The target was a Fis family transcriptional regulator from Burkholderia sp. 8Y, and the sequence used may represent a single domain of it. The binding site was a largely helical surface, extending into an adjacent loop, on which small and hydrophobic side chains lay among charged ones.

Target sequence: MLLPLPIETASKMSLAIHIALAACRREGSGTAYQFNELLRVLYMTLFLQENGFGALPLELYARAEKNLNGCLSRGKQGDHWFIDAETAAVLEQVLRLHDEQLRRITNRDLTAARERLEGFIKSARVSPLPDEVRLAVLEVQANSRPS

Starting sequence of the 94-residue minibinder: DPDRAAEARRELEALFRALMRRLDEDSAGESEEEAAENQFLLRRLFRKLQSRVERGRMTPDEAVAILSAILRASERGWDLREMVELALDIADSD

Computed backbone of the complex, before any changes:
Amino acid sequence: MLLPLPIETASKMSLAIHIALAACRREGSGTAYQFNELLRVLYMTLFLQENGFGALPLELYARAEKNLNGCLSRGKQGDHWFIDAETAAVLEQVLRLHDEQLRRITNRDLTAARERLEGFIKSARVSPLPDEVRLAVLEVQANSRPS
Amino acid sequence: DPDRAAEARRELEALFRALMRRLDEDSAGESEEEAAENQFLLRRLFRKLQSRVERGRMTPDEAVAILSAILRASERGWDLREMVELALDIADSD
Repeated sequence: MLLPLPIETASKMSLAIHIALAACRREGSGTAYQFNELLRVLYMTLFLQENGFGALPLELYARAEKNLNGCLSRGKQGDHWFIDAETAAVLEQVLRLHDEQLRRITNRDLTAARERLEGFIKSARVSPLPDEVRLAVLEVQANSRPS
Repeated sequence: DPDRAAEARRELEALFRALMRRLDEDSAGESEEEAAENQFLLRRLFRKLQSRVERGRMTPDEAVAILSAILRASERGWDLREMVELALDIADSD
């Protein structure tokens, strides 16, 4: 419990998520499953950060979430499960931290974050992020894009 | 789309060459036998992906995604040999 994850376990988790991002960056290749895996990793990275592993701004997580939800909406409407370049750039920052987390955390850390994720998924909440951060990201994007 | 498929096949070959170069760069401290084994595994993975694409079991874009992910994970400090072995397991099970 106090030792880092076995290297094989951590590397499998990393490869799976990098495959998911790479697949969703190519039109016609991504799937709903891979997209949901990226959302899960976004929230796992946040929860692990809140337990002491990393220091990315909450606004970055909120931008990633908003952009991924936009891509999700297009996929649900029958478009491709595709992640645009802007969203991918934000996700790469998150995945860089996630890879660092996987090399540092214990099974106890991973389990605690997974339990938080399961609790969130079963809840009626739309996001684990504070509403004020989410609203600030929406305001910035509205002001930055004409129309 | 034949043009997209052809482009993706060229991209697959370019990724293979990039991974081979990275294997050479990471070979410091490895025996000649270990280095040869790693190159053999990567060639095996590349041949497996090409075969699956040719047989219609995998799109060129899917094969590119696998090699791209290995390269990205390697850049994040994961062991390249381990990544290739994991990808071979994925390719063999599908």

All structures and binding effects were computed with a model, and none was measured. Each variant was compared with the parent sequence, meaning the best design up to that point. Edits always refer to binder positions.

In the starting model, binder helix 3 ran along target H18, I19, A22 and A23, with one end near target R26 and the other near E92 and R96. Binder helix 1 also approached R26. The loop after helix 3 placed binder W78 between two target helices, and helix 4 lay against target S11, K12 and L15.

The A69N/R72N variant, with both edits in helix 3, was predicted to be strongly deleterious. In the parent sequence, A69 rested on target H18 and I19, while R72 lay against H18 and formed a salt bridge with target E92. The variant could not be placed reliably, so its contacts were unknown. A polar amide may have fitted poorly in the space occupied by alanine, but the two effects could not be separated.

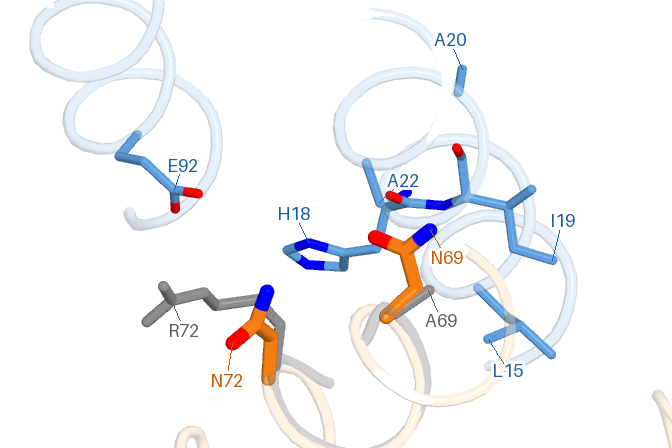
A69N/R72N overlaid on the parent pose near target H18, I19 and E92, with old side chains in gray, new ones in orange and target residues in blue. The close-ups each come from a single predicted structure, whose polar contacts are dashed; the discussion ignores those that don't recur across predictions.

The R4Q/V64A variant ranked far worse. R4, in helix 1, had hydrogen-bonded to the backbone of target E27, and V64, in helix 3, had leaned on target R26. The model found no dependable binding arrangement for this variant. Both edits shortened side chains facing the target loop, which may have removed support there, although either could have been responsible.

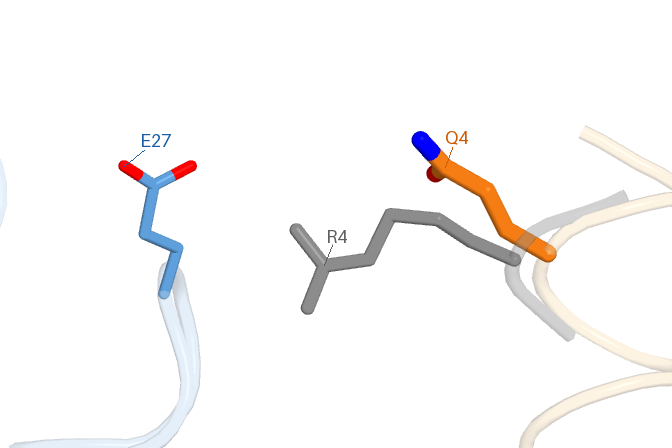
R4Q overlaid on the parent pose beside target E27.

The R72M/L86A variant was computed to be favorable and became the parent sequence. M72 kept the contact with target H18 but gave up the salt bridge to E92. In helix 4, L86 had touched target S11, K12 and L15, whereas alanine touched only K12, and a salt bridge appeared between binder D89 and target K12. Methionine may suit the histidine ring, or the smaller residue may have let helix 4 settle differently; neither edit was tested alone.

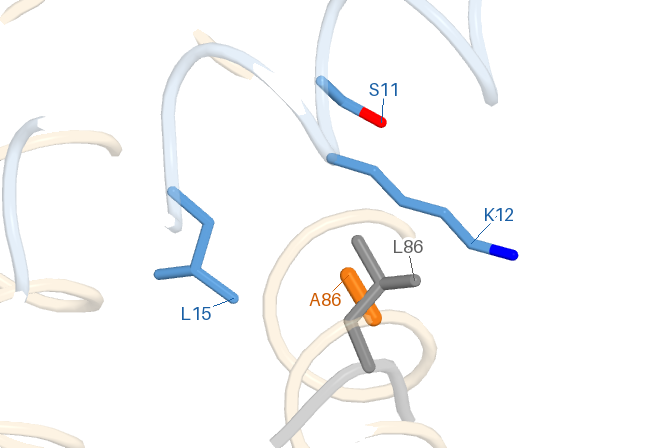
L86A with target S11, K12 and L15.

The D89E variant was predicted to be neutral and was not retained. Glutamate at this helix 4 position formed the same salt bridge with target K12 as aspartate had. The flexible lysine could presumably accommodate an acid of either length.

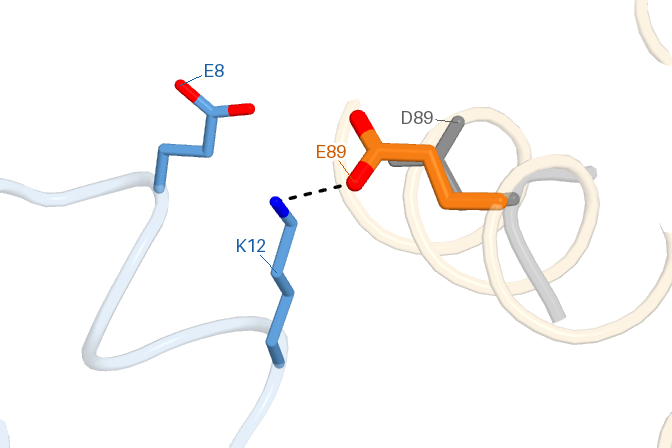
D89E with target E8 and K12.

The M83F variant was markedly inferior by the score. Methionine in helix 4 had lain against target S11 and L15, while phenylalanine kept L15 and exchanged S11 for H18. Elsewhere, binder W78 lost contact with target I7 and A10, and binder R76 with target R96. The rigid ring may have fitted less well than the flexible methionine and displaced its neighbors.

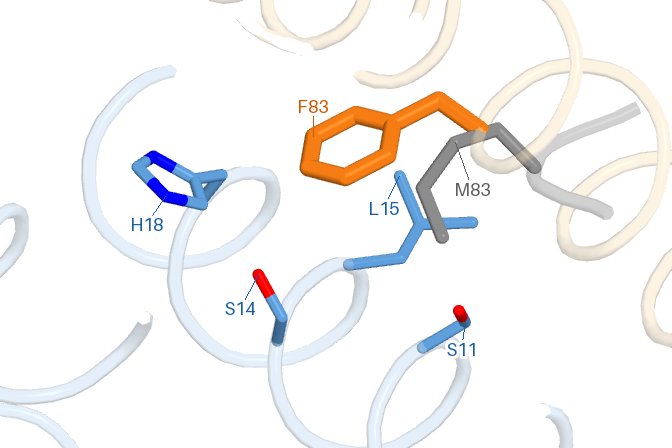
M83F with target S11, S14, L15 and H18.

The A65V variant was predicted to be beneficial and was carried forward. Alanine in helix 3 had contacted target A22 and A23; valine kept both and also reached I19. Binder E82 additionally came into contact with target I7. The two target alanines probably left room for a slightly larger nonpolar side chain, which covered this hydrophobic patch more fully.

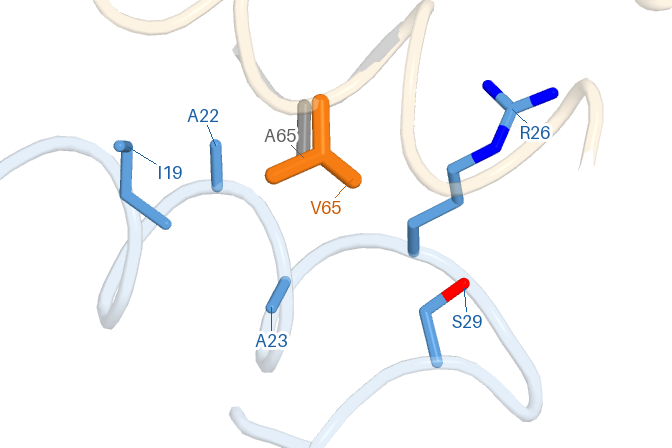
A65V with target I19, A22 and A23.

The D61E variant ranked worse. Aspartate in helix 3 had both rested against target R26 and formed a salt bridge with it, but glutamate made only a glancing contact. Since the charge was unchanged, the extra methylene probably carried the carboxylate out of position. An exchange tolerated at binder position 89 thus did not transfer to this site.

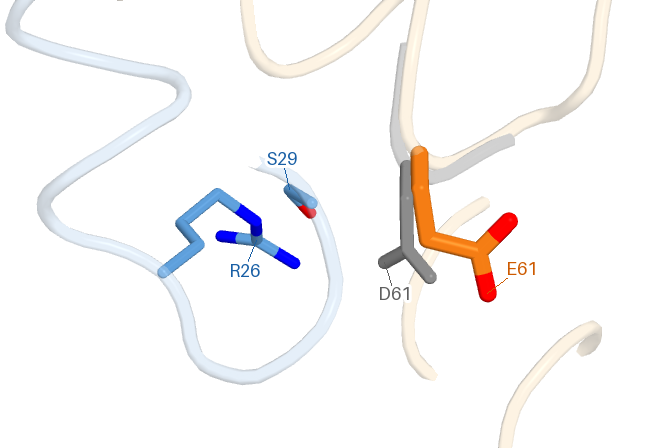
D61E with target R26 and S29.

The A73E variant was computed to be highly unfavorable. Alanine in helix 3 had touched only target H18. Glutamate kept that contact and hydrogen-bonded to target S14 and the backbone of L15, but it also lay near the like-charged D99. Binder W78 lost target L102, and binder R76 lost target R96. Crowding and the cost of burying a carboxylate near another acid may have outweighed the added hydrogen bonds.

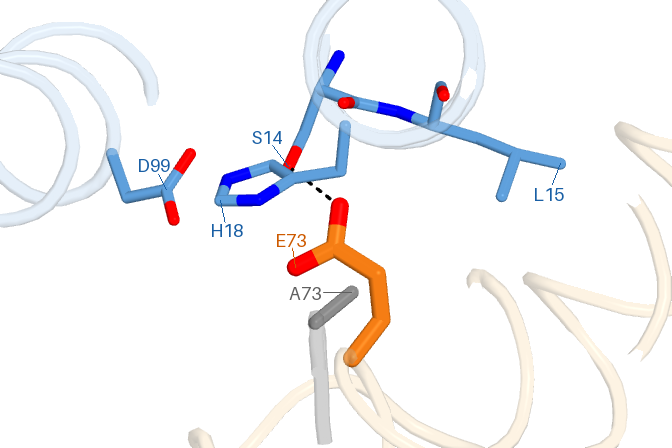
A73E with target S14, L15, H18 and D99.

The R76E variant was predicted to be harmless but offered no advantage, and the parent sequence was kept. Arginine, at the end of helix 3, had touched target H18 and paired with E92 while lying close to the positive R96. Glutamate paired with R96 instead but approached the negative D99. Either charge therefore met both a partner and a repulsion, which may have balanced out. The backbone hydrogen bond to target R103 persisted.

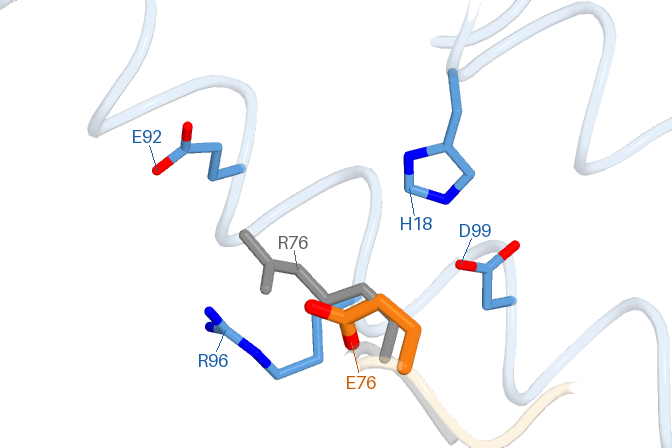
R76E with target H18, E92, R96 and D99.

The E11Q variant ranked about level with the parent sequence and was not adopted. In helix 1, the salt bridge to target R26 became a hydrogen bond. A neutral polar partner appeared sufficient here, perhaps because binder D61 still supplied a negative charge beside the arginine.

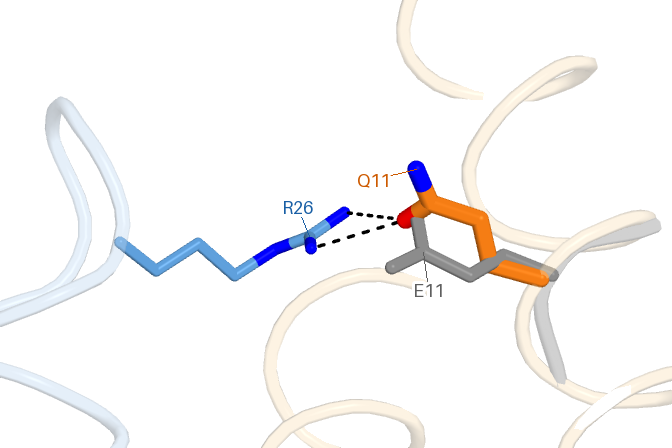
E11Q with target R26.

The W78G variant was predicted to be harmful. The loop tryptophan had nestled among target A10, S11, S14, D99, L102 and R103, with hydrogen bonds to S14 and D99. Glycine merely grazed R103, and binder R76 lost contact with target R96. Removing the indole probably left this pocket unfilled and may also have loosened the loop.

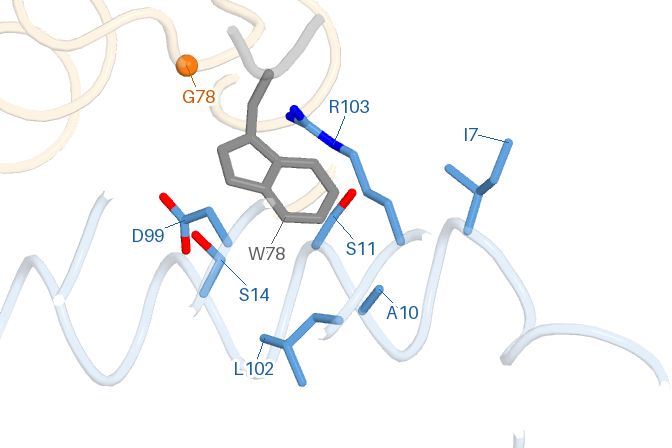
W78G with target A10, S11, S14, D99, L102 and R103.

The D61L variant was computed to be strongly unfavorable. Leucine still touched target R26 and reached S29, but could not form the salt bridge, and binder V64 lost its own contact with R26. Together with D61E, this suggested that the position needed both a negative charge and the short reach of aspartate.

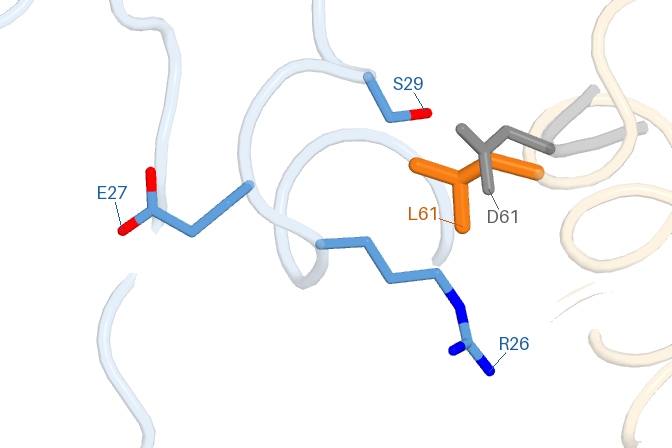
D61L with target R26, E27 and S29.

The E82Y variant was superior by the score and replaced the parent sequence. Glutamate in helix 4 had contacted target I7, and tyrosine lay against both I7 and E8. The aromatic ring probably offered the isoleucine a better nonpolar surface, and removing a negative charge near E8 may also have helped.

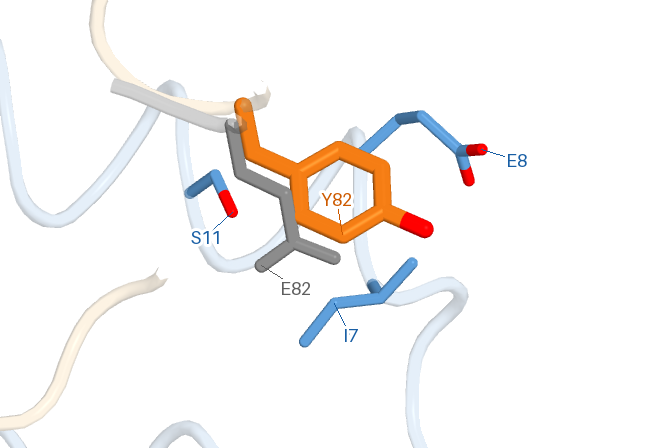
E82Y with target I7, E8 and S11.

The A73Y/R76S variant ranked much worse. Tyrosine extended beyond the alanine's contact with target H18 to S14 and D99. Serine hydrogen-bonded to D99, without the arginine's contact with target R96 or the backbone bond to R103. Binder W78 lost its hydrogen bonds to S14 and D99 and its contact with L102. The tyrosine may have competed for the tryptophan's partners, although this variant alone could not apportion the effect.

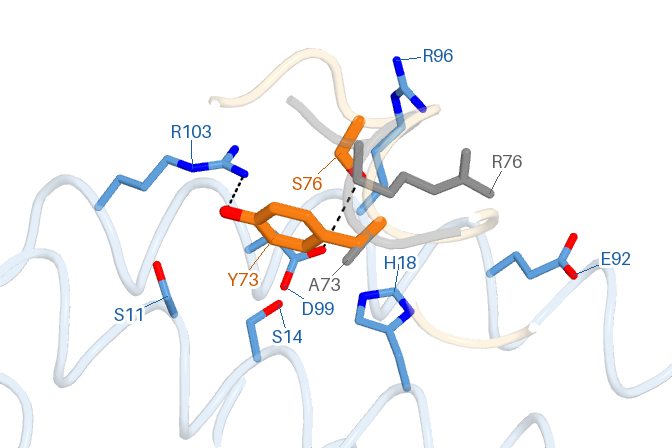
A73Y/R76S with target S14, H18, R96, D99 and R103.

The W78G variant, now built on the parent sequence containing Y82, was predicted to be severely deleterious. Here the tryptophan had touched target I7 as well as its earlier partners, and glycine again left only a marginal contact with R103. A salt bridge gained between binder R76 and target E92 did not compensate. The penalty was larger than before, possibly because W78 and Y82 had together covered the surface around I7.

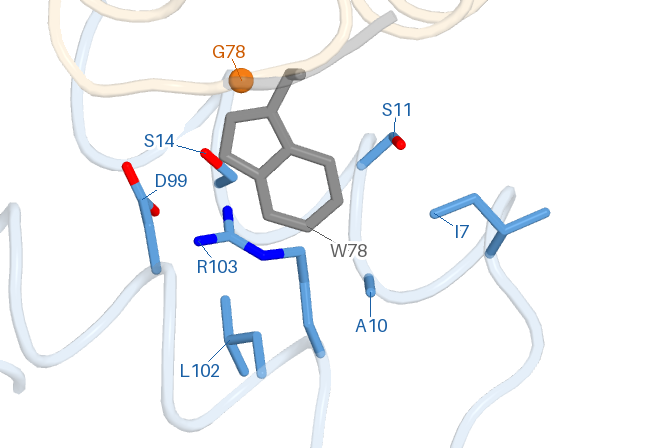
W78G with target I7, A10, S11, S14, D99, L102 and R103.

The R76S variant was computed to have little effect and was not carried forward. Serine gave up the contact with the like-charged target R96, hydrogen-bonded to D99 and kept the backbone bond to R103, while binder M72 gained contact with target E92. Because R76S was tolerated alone on the same parent sequence, the penalty of A73Y/R76S most likely depended on the tyrosine.

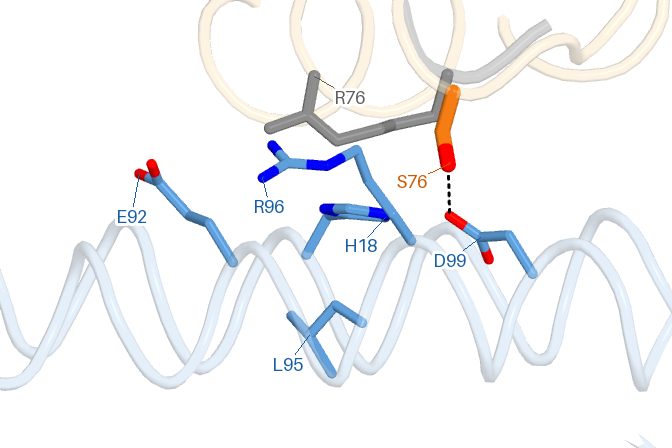
R76S with target E92, R96 and D99.

The best design overall carried A65V/R72M/E82Y/L86A. It ranked far better than the starting design, and its interface was predicted with confidence.

Final sequence: DPDRAAEARRELEALFRALMRRLDEDSAGESEEEAAENQFLLRRLFRKLQSRVERGRMTPDEAVVILSAILMASERGWDLRYMVEAALDIADSD

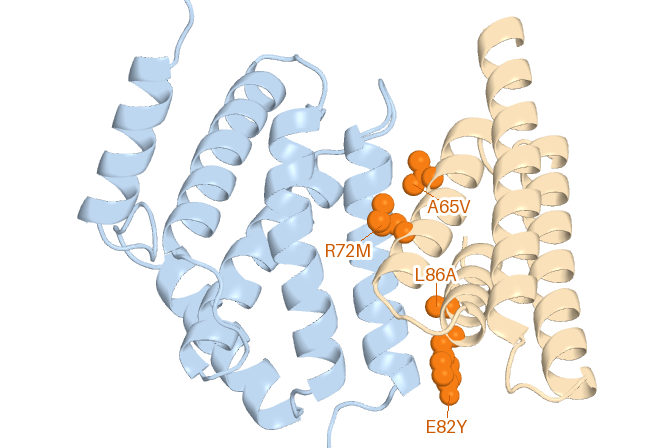
The final complex, with the target in pale blue, the binder in pale orange and side chains that differ from the start as orange spheres.

Taken together, the predictions favored a tryptophan at binder position 78, filling the pocket around target S14, D99 and L102, and an aspartate at position 61 paired with target R26. They also favored valine at 65 over target I19, A22 and A23, tyrosine at 82 against target I7 and E8, and methionine rather than phenylalanine at 83 beside target L15. Methionine at 72 and alanine at 86 were favored as a pair. Binder R4, V64 and A69 were changed only in double variants that ranked poorly, so keeping them was the cautious choice.

The predictions were more permissive at binder positions 11, 76 and 89. Position 11 accepted an acid or an amide toward target R26, position 89 either acid toward target K12, and position 76 a positive, negative or small polar side chain. They argued against replacing the small alanine at 73 with a charged or bulky residue, lengthening or neutralizing D61, and removing the side chain of W78. Added contacts were computed to help where they extended nonpolar packing, but not where they disturbed the packing around the tryptophan or target R26.